The target is an ABM domain-containing protein from Desulfosarcina.

Target sequence: MITILFSVRVVDGKVEAFHEFAEQATPLSRADDGCLGYVFHQQKDDPRNFVLREQWRDKEALAEHIKHLIAVFGPPKPGEQLPASMTALCESFDLKFYNVIGD

Starting nanobody, numbered sequentially along its chain: QVQLAETGGGLVQPGGARTLSCAASESISSLYSMGWYRQAPGKPRELVAEISRDGTTRYGDSLKGRFTISRDNAANTVNLQMNNLAPEDTALYYCNALVINDDGYRFYWGQGTQVTVSS

Here is the predicted structure of the unmutated complex.
Amino acid sequence: MITILFSVRVVDGKVEAFHEFAEQATPLSRADDGCLGYVFHQQKDDPRNFVLREQWRDKEALAEHIKHLIAVFGPPKPGEQLPASMTALCESFDLKFYNVIGD
Amino acid sequence: QVQLAETGGGLVQPGGARTLSCAASESISSLYSMGWYRQAPGKPRELVAEISRDGTTRYGDSLKGRFTISRDNAANTVNLQMNNLAPEDTALYYCNALVINDDGYRFYWGQGTQVTVSS
Repeated sequence: MITILFSVRVVDGKVEAFHEFAEQATPLSRADDGCLGYVFHQQKDDPRNFVLREQWRDKEALAEHIKHLIAVFGPPKPGEQLPASMTALCESFDLKFYNVIGD
Repeated sequence: QVQLAETGGGLVQPGGARTLSCAASESISSLYSMGWYRQAPGKPRELVAEISRDGTTRYGDSLKGRFTISRDNAANTVNLQMNNLAPEDTALYYCNALVINDDGYRFYWGQGTQVTVSS
């Protein structure tokens, strides 16, 4: 099982665009085989900050999901790992993999 | 680190054919998938074709069955055969590779090779 936290600070003036991205990406990702959870959160007292928590059955399920995101949102820029349309909304971002503690 | 080098681009007349090749610095049999994307001026980069490690292929919707992706393990290349080329196929064509492991995934991209279809 793979757990990812994707933290984003959105470019000033692009919060609505990122919210729309999150609303579009959520049902697509949840429908992908091997998706165990996919939930965006927006920080209450700073609406430019978002966190996505996602979980995948295995690395193959994650790989197929990433290919699906690229098919819908376009590929990364050369040398980058996330769709360019998505990173264009981000002032900064951090994507890290986590081990689950407990069940 | 995977390095990718595209060859085979150039000027082609409408209706013509061309084969692009992508050489990889690592064995292509060990990569999760390899593929081709293209970007025309003013348009987003789009999938052309991909081939997964198990031999499964996938093609972009706009290609009308004119393109074929294949692996050449002896040459350590992934090839894109393009037939019946039209001006709409003019683009910068990028090879990519996807590597996966227990700690994540990583895309690698070539620098691209230009295909220009002129009337």

All structures and effects on binding described here are computed predictions, not laboratory measurements.

## Step 1: R58N

Each step mutates the parent, the best design so far, which at first is the starting nanobody. R58N replaces a CDR2 arginine that only grazes target Lys67. Compared with the parent, it produces about the same predicted binding.

Asn58 makes no lasting contact, and binder Ile100 trades target Glu60 for Leu62. Position 58 seems to contribute little in this pose, and the parent keeps its arginine.

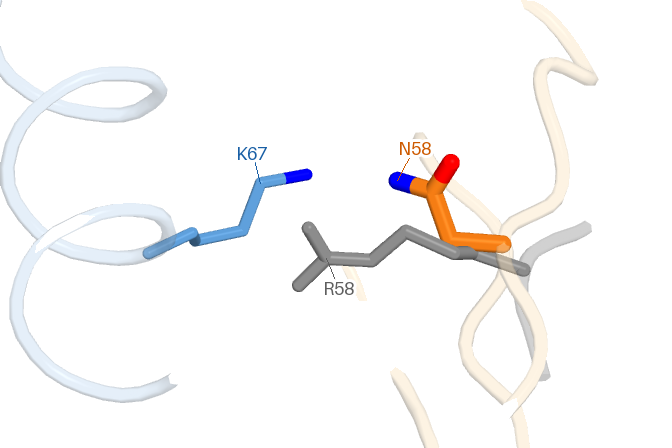
R58N beside target Lys67, with the old side chain in gray, the new one in orange and the target in blue. These views use one predicted model apiece and draw its polar contacts as dashes; the description keeps to bonds found in a majority of the models.

## Step 2: N101S

N101S shortens a CDR3 asparagine that lightly touches target Lys59. Relative to the parent, the mutation is likely beneficial for binding.

Ser101 touches Lys59 just as lightly, so the contacts do not explain the gain. N101S is carried forward.

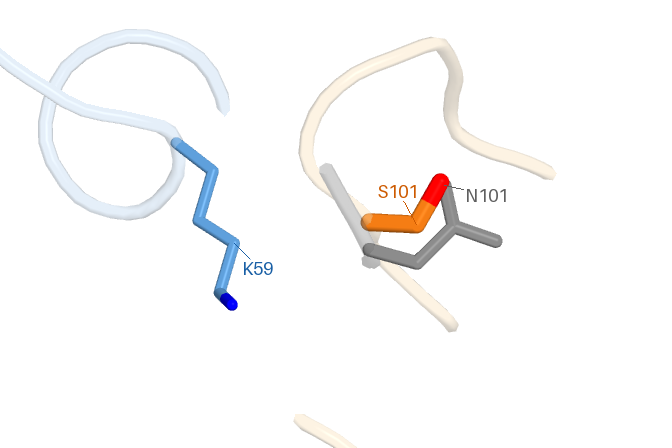
N101S next to target Lys59.

## Step 3: L98Q

L98Q puts a polar amide in place of a CDR3 leucine that rests against target Lys67. Incorporating it is predicted to reduce affinity sharply.

Gln98 only skims target Ala63, Ile66 and Lys67. Lysine has a hydrocarbon stem below its charged tip, and leucine probably covers that surface better than glutamine can. Leu98 stays.

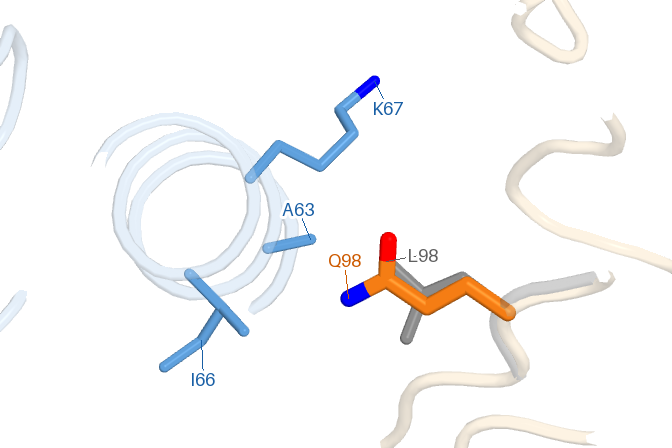
L98Q with target Ala63, Ile66 and Lys67.

## Step 4: Y32W+S52Y+G104I+Y105H

In CDR1, Tyr32 lies against target Glu60, Ala63 and Glu64, hydrogen bonding to the last, while Ser52 in CDR2 hydrogen bonds to target Lys67. In CDR3, Gly104 brushes target Phe97, and Tyr105 meets target Ile66 and Gln81, bonding to the Gln81 backbone. For predicted binding, mutating all four is very harmful.

The variant cannot be placed reliably on the target. Three residues grow, so crowding is plausible, but no single mutation can be blamed. None is kept.

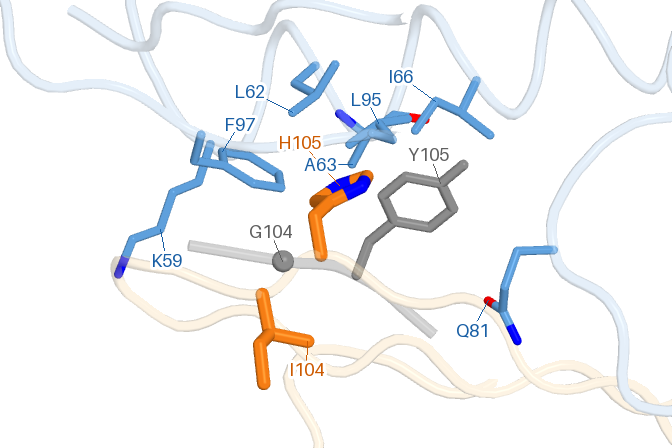
Y105H and G104I, with target residues including Ile66, Gln81 and Phe97.

## Step 5: R106G

R106G removes a long, positive CDR3 side chain that leans on target Gln81. With this mutation, the binder's modelled hold tightens greatly.

Gly106 hardly reaches Gln81, but other contacts change. Binder Ile100 gains target Leu62, binder Tyr105 gains target Phe97, and framework Trp109 hydrogen bonds to the backbone of target Pro76. Binder Arg45 and Phe107 give up target Pro75 and Ile66, respectively. Glycine's small size and flexible backbone may let the loop settle more favorably. R106G joins N101S in the parent.

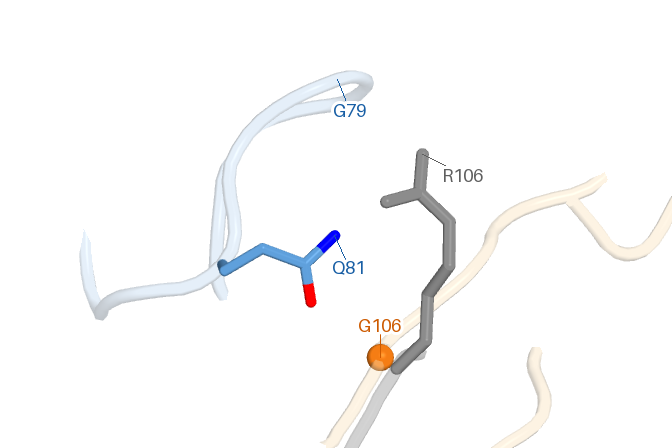
R106G near target Gly79 and Gln81.

## Step 6: F107S

F107S removes a CDR3 ring that sits against target Ile70 and Pro76, from a residue whose backbone hydrogen bonds to target Gln81. Compared with the parent, it produces much looser predicted binding.

Ser107 keeps only the backbone bond. The framework also loses contacts with the target's proline-rich loop: Tyr37 with Pro75, Arg45 with Pro78, and the Trp109 hydrogen bond with Pro76. In this parent, the ring seems to brace that side of the interface. The mutation is set aside.

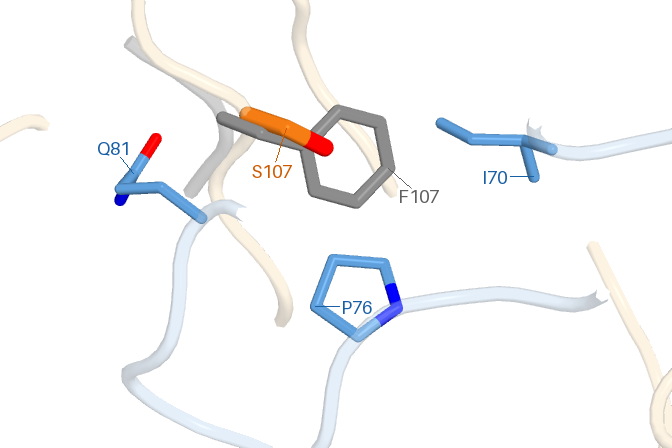
F107S with target Ile70, Pro76 and Gln81.

## Step 7: S52E+L98A+I100L+D103R

Binder Ser52 hydrogen bonds to target Lys67. In CDR3, Leu98 covers target Ala63 and Lys67, Ile100 covers target Lys59, Leu62 and Ala63, and Asp103 grazes target Phe97. Together the mutations are likely to be strongly detrimental to binding.

No dependable bound structure emerges. Disturbing neighboring hydrophobic contacts on the target helix could be responsible, as could the charge changes. The parent is retained.

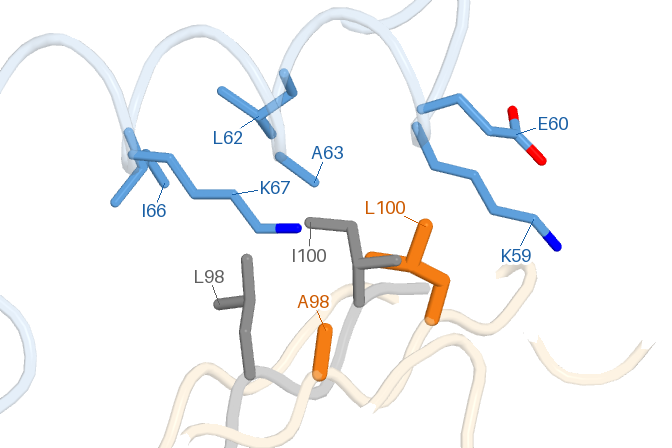
I100L and L98A, with target residues including Lys59, Leu62, Ala63 and Lys67.

## Step 8: L98V

L98V shortens the binder leucine lying on target Ala63 and Lys67 while keeping it hydrophobic. Incorporating it is expected to reduce affinity substantially.

Val98 has no stable partner, and binder Tyr105 loses its bond to the backbone of target Gln81. Taken with L98Q, this suggests that the position needs reach as well as nonpolar character. Leu98 remains.

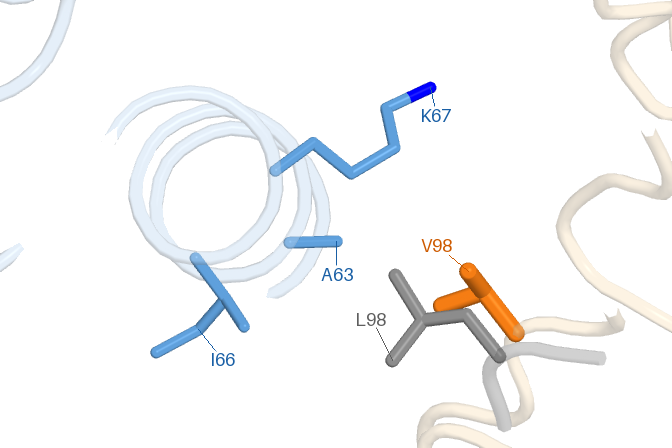
L98V facing target Ala63, Ile66 and Lys67.

## Step 9: R53G+S101D+D103S+F107Y

Three of these binder residues touch the target only faintly: Arg53 of CDR2 at Glu60, Ser101 at Ile2, Lys59 and Phe97, and Asp103 at Phe97. Binder Phe107 rests on target Ile70 and Pro76 and bonds to Gln81. For modelled binding, the combination is very harmful.

The pose shifts. Tyr107 meets target Ile66 and Ile70 and keeps the backbone bond, while the other new residues make little or no contact. Binder Tyr32 leaves target Glu60 and Glu64 for Lys59, and binder Arg58 forms a salt bridge with target Glu64 but nears the like-charged Lys67. The cause of the loss is not isolated, and the set is dropped.

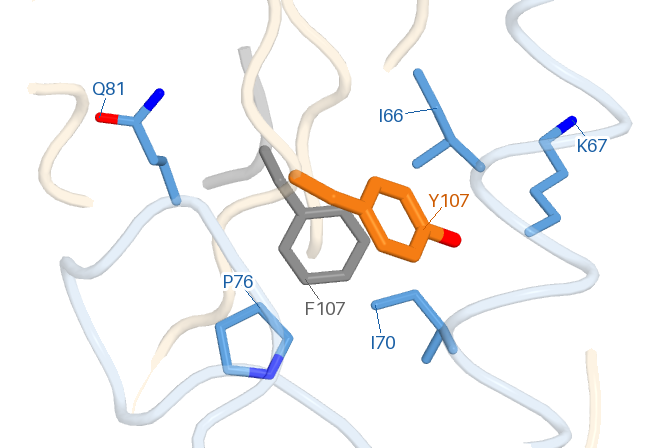
F107Y among target Ile66, Lys67, Ile70, Pro76 and Gln81.

## Step 10: T57L+D103T+G104T+F107S

Thr57 in CDR2 has no regular target contact, and binder Asp103 and Gly104 just brush target Phe97. Binder Phe107 lies on target Ile70 and Pro76, with its backbone bond to Gln81. With these mutations, the predicted hold tightens.

The pose shifts here too. Thr104 hydrogen bonds to target Gln81, and Ser107 keeps its backbone bond while contacting target Ile70. Thr103 skims target Leu95 and Phe97, and Leu57 remains uninvolved. Binder Tyr105 now sits among target Ile4, Leu62, Ile66, Leu82, Leu95 and Phe97 and hydrogen bonds to target Glu54.

Binder Tyr32 and Arg58 change partners much as in step 9, so that exchange alone is unlikely to explain the gain. F107S, costly by itself, is apparently accommodated in this new setting. All four mutations enter the parent, with no individual credit.

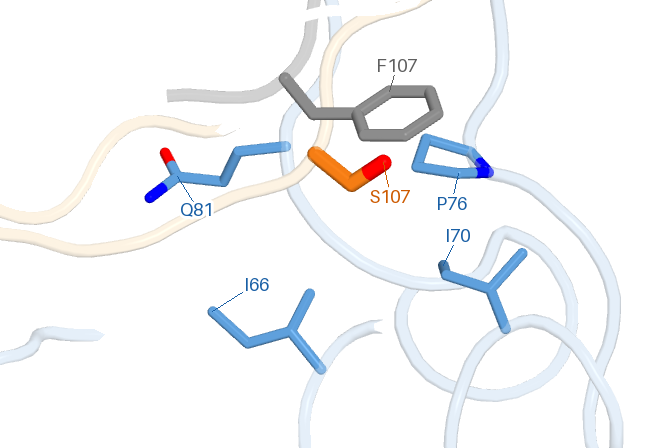
F107S with target Ile66, Ile70, Pro76 and Gln81.

## Step 11: S107A

S107A removes the hydroxyl from binder Ser107, which contacts target Ile70 and pairs backbone to backbone with target Gln81. Compared with the parent, it produces looser predicted binding.

Ala107 preserves the backbone bond but loses Ile70, suggesting that even serine's small extra reach is useful. Ser107 stays.

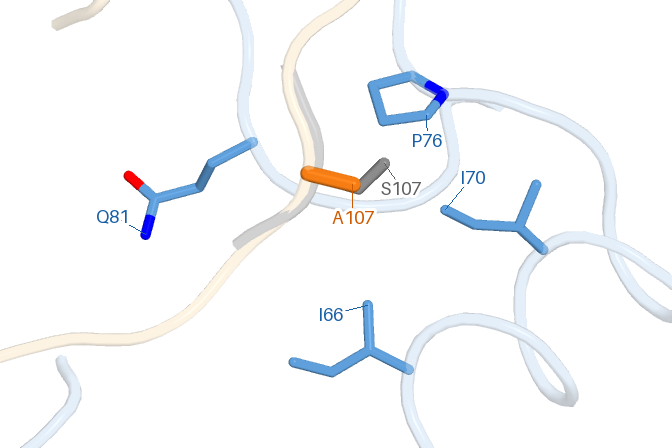
S107A near target Ile66, Ile70, Pro76 and Gln81.

## Step 12: Y32H+D102E+Y105L+G106P

Binder Tyr32 rests on target Lys59 and Ala63, and binder Tyr105 fills the hydrophobic pocket beside target Glu54. In CDR3, Asp102 grazes target Phe97, and Gly106 grazes target Ile66 and Gln81. Relative to the parent, this set is likely very detrimental to binding.

The variant's placement is too uncertain to read contacts from. Leucine lacks tyrosine's ring and hydroxyl, and proline restricts the backbone, but their effects cannot be separated from the rest. The parent stands.

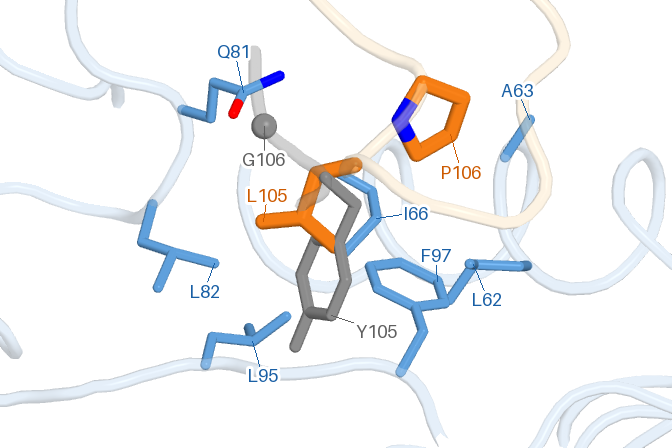
Y105L and G106P, with target residues including Leu62, Ile66, Gln81, Leu82 and Phe97.

## Step 13: S101D

S101D adds a negative charge where binder Ser101 lightly touches target Phe97. Incorporating it is predicted to leave affinity about the same.

Asp101 makes only glancing contact with target Lys59 and Phe97. An opposite charge nearby seems to offer little when no salt bridge forms. The parent keeps Ser101.

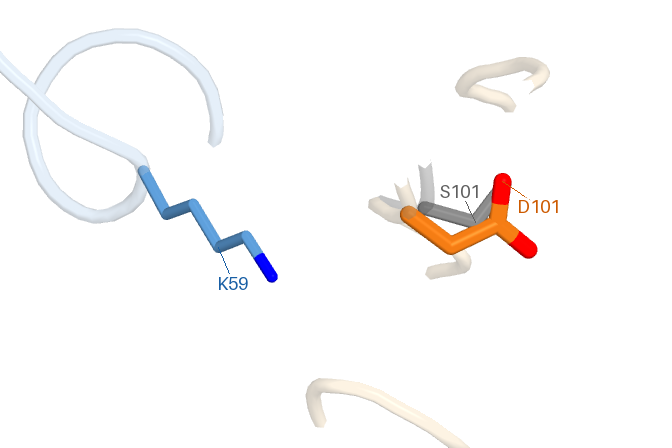
S101D beside target Lys59.

## Step 14: G106H

G106H places a ring where binder Gly106 skims target Ile66 and Gln81. For computed binding, it is very harmful.

His106 lies against Gln81, as arginine once did. Among several rearrangements, binder Tyr105 loses its hydrogen bond to target Glu54, and binder Leu98 slips from target Lys67 to Ile66. Bulk here probably buys a local contact at the expense of the whole loop's fit. Gly106 is retained.

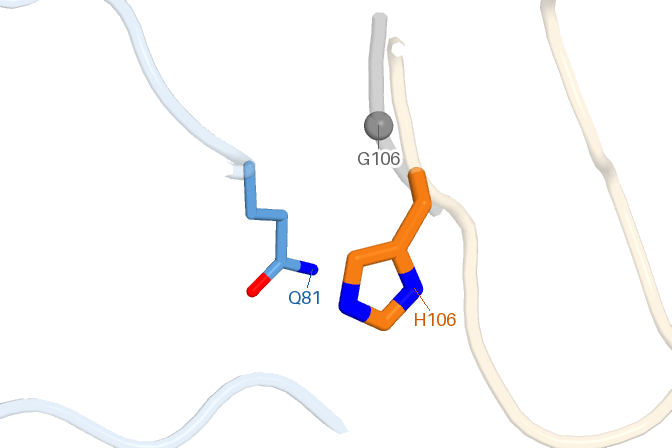
G106H next to target Gln81.

## Step 15: Y32M

Y32M puts a flexible chain in place of the CDR1 ring that rests on target Lys59 and Ala63. With it, the binder's predicted hold loosens greatly.

Met32 keeps those partners and adds target Glu60. However, binder Arg58 loses its salt bridge to target Glu64, and binder Leu98 moves from target Lys67 to Ile66. The rigid ring may help position the binder along the helix. Tyr32 stays.

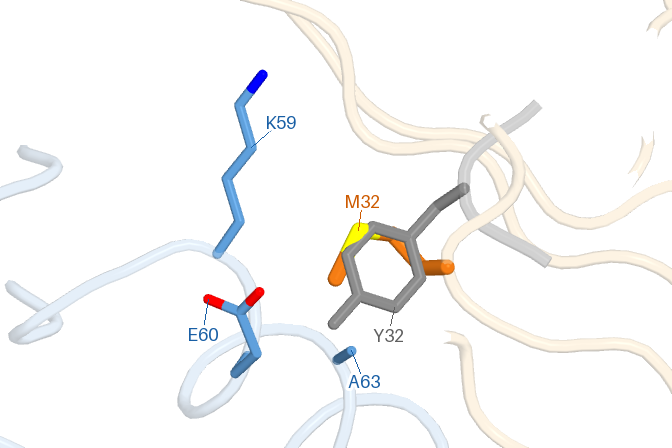
Y32M with target Lys59, Glu60 and Ala63.

## Step 16: Y32L+G106D+S107T+Y108E

Binder Tyr32 contacts target Lys59 and Ala63. In CDR3, Gly106 brushes target Ile66 and Gln81, Ser107 engages target Ile70 and Gln81, and Tyr108 lies along target Gly79, Glu80 and Gln81. Compared with the parent, the set produces much looser modelled binding.

Leu32 meets the same residues as methionine, but Asp106 and Thr107 scarcely touch the target and Glu108 has no steady partner. Framework Tyr37 and Arg45 gain contacts, while binder Arg58 loses its salt bridge and Leu98 loses target Lys67. Removing aromatic rings and adding acids near target Glu80 may both contribute. None is carried forward.

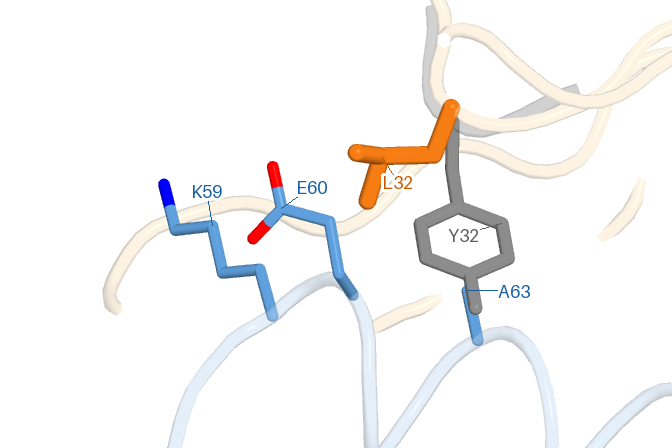
Y32L with target Lys59, Glu60 and Ala63, the parent overlaid on the new pose.

## Step 17: Y32S

Y32S keeps a hydroxyl but removes the binder ring covering target Lys59 and Ala63. It is likely to be highly detrimental to binding.

Ser32 makes no lasting contact. Binder Asp102 gains a salt bridge to target Lys59, but binder Tyr105 loses target Glu54, and Leu98 again leaves target Lys67. As with methionine, losing the ring seems to unsettle other parts of the interface. The parent is unchanged.

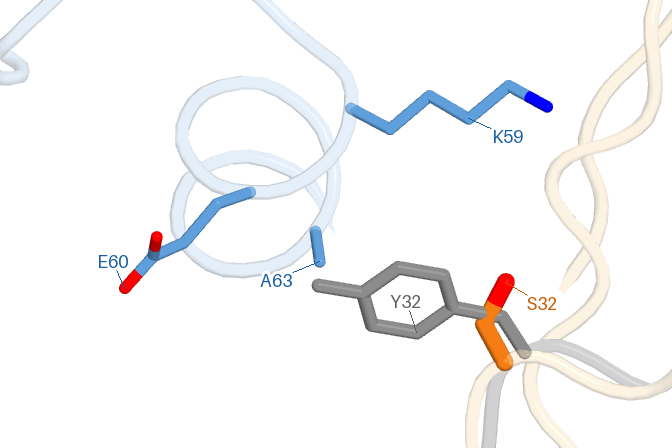
Y32S facing target Lys59, Glu60 and Ala63.

## Step 18: L98F+S101L+T103R+G106K

All four mutations enlarge CDR3 residues. Leu98 lies on target Ala63 and Lys67, while the others touch the target lightly: Ser101 at Phe97, Thr103 at Leu95 and Phe97, and Gly106 at Ile66 and Gln81. Incorporating the set is predicted to reduce affinity severely.

No trustworthy bound arrangement results. Bulk at position 106 is a suspect, given the arginine and histidine results, but this step does not isolate it. The set is discarded.

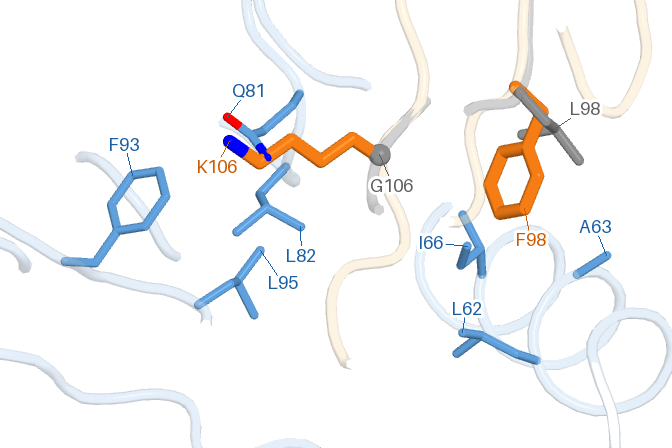
L98F and G106K overlaid on the parent's pose, with target residues including Ala63, Ile66 and Gln81.

## What the target favors

The best design is the parent from step 10, T57L+N101S+D103T+G104T+R106G+F107S. It is predicted to bind far better than the start, with a confidently modelled interface.

Final sequence: QVQLAETGGGLVQPGGARTLSCAASESISSLYSMGWYRQAPGKPRELVAEISRDGTLRYGDSLKGRFTISRDNAANTVNLQMNNLAPEDTALYYCNALVISDTTYGSYWGQGTQVTVSS

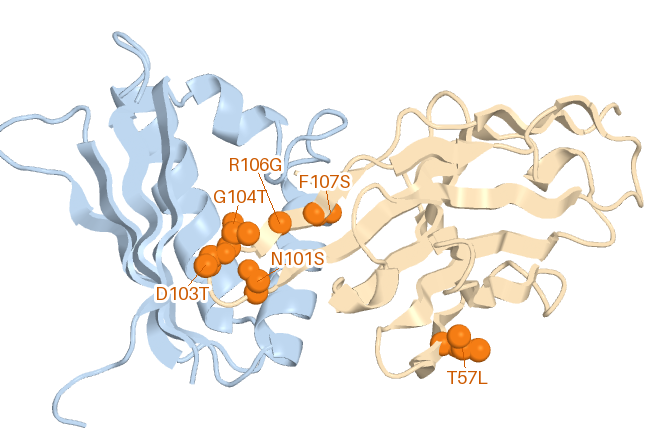
The final complex, with the target in pale blue, the binder in pale orange and the mutated side chains as orange spheres.

The predictions favor a binder that covers the target helix from Lys59 to Lys67 with an aromatic Tyr32 and aliphatic Leu98 and Ile100. Single mutations support tyrosine at 32 and leucine at 98, whereas the case for Ile100 rests on its contacts. Binder Glu50 and Arg58 add salt bridges to target Lys67 and Glu64. Binder Tyr105, never mutated alone, appears to anchor the interface with its ring in a hydrophobic pocket and a hydrogen bond to target Glu54.

Beside the target loop from Pro75 to Gln81, the predictions favor glycine at binder position 106 and hydrogen bonds to Gln81 from Thr104 and the backbone of residue 107. Binder Tyr108 and framework Arg45, Trp109 and Gln111 cover this loop. The side chain at 107 does best when it reaches target Ile70, and serine suffices only in the shifted pose that comes with its companion mutations.

The changes to avoid are a shorter or polar residue at binder position 98, loss of the ring at 32, and bulk at 106. A new contact at the mutated residue is not enough: the predictions favor changes that also leave the rest of the interface well seated.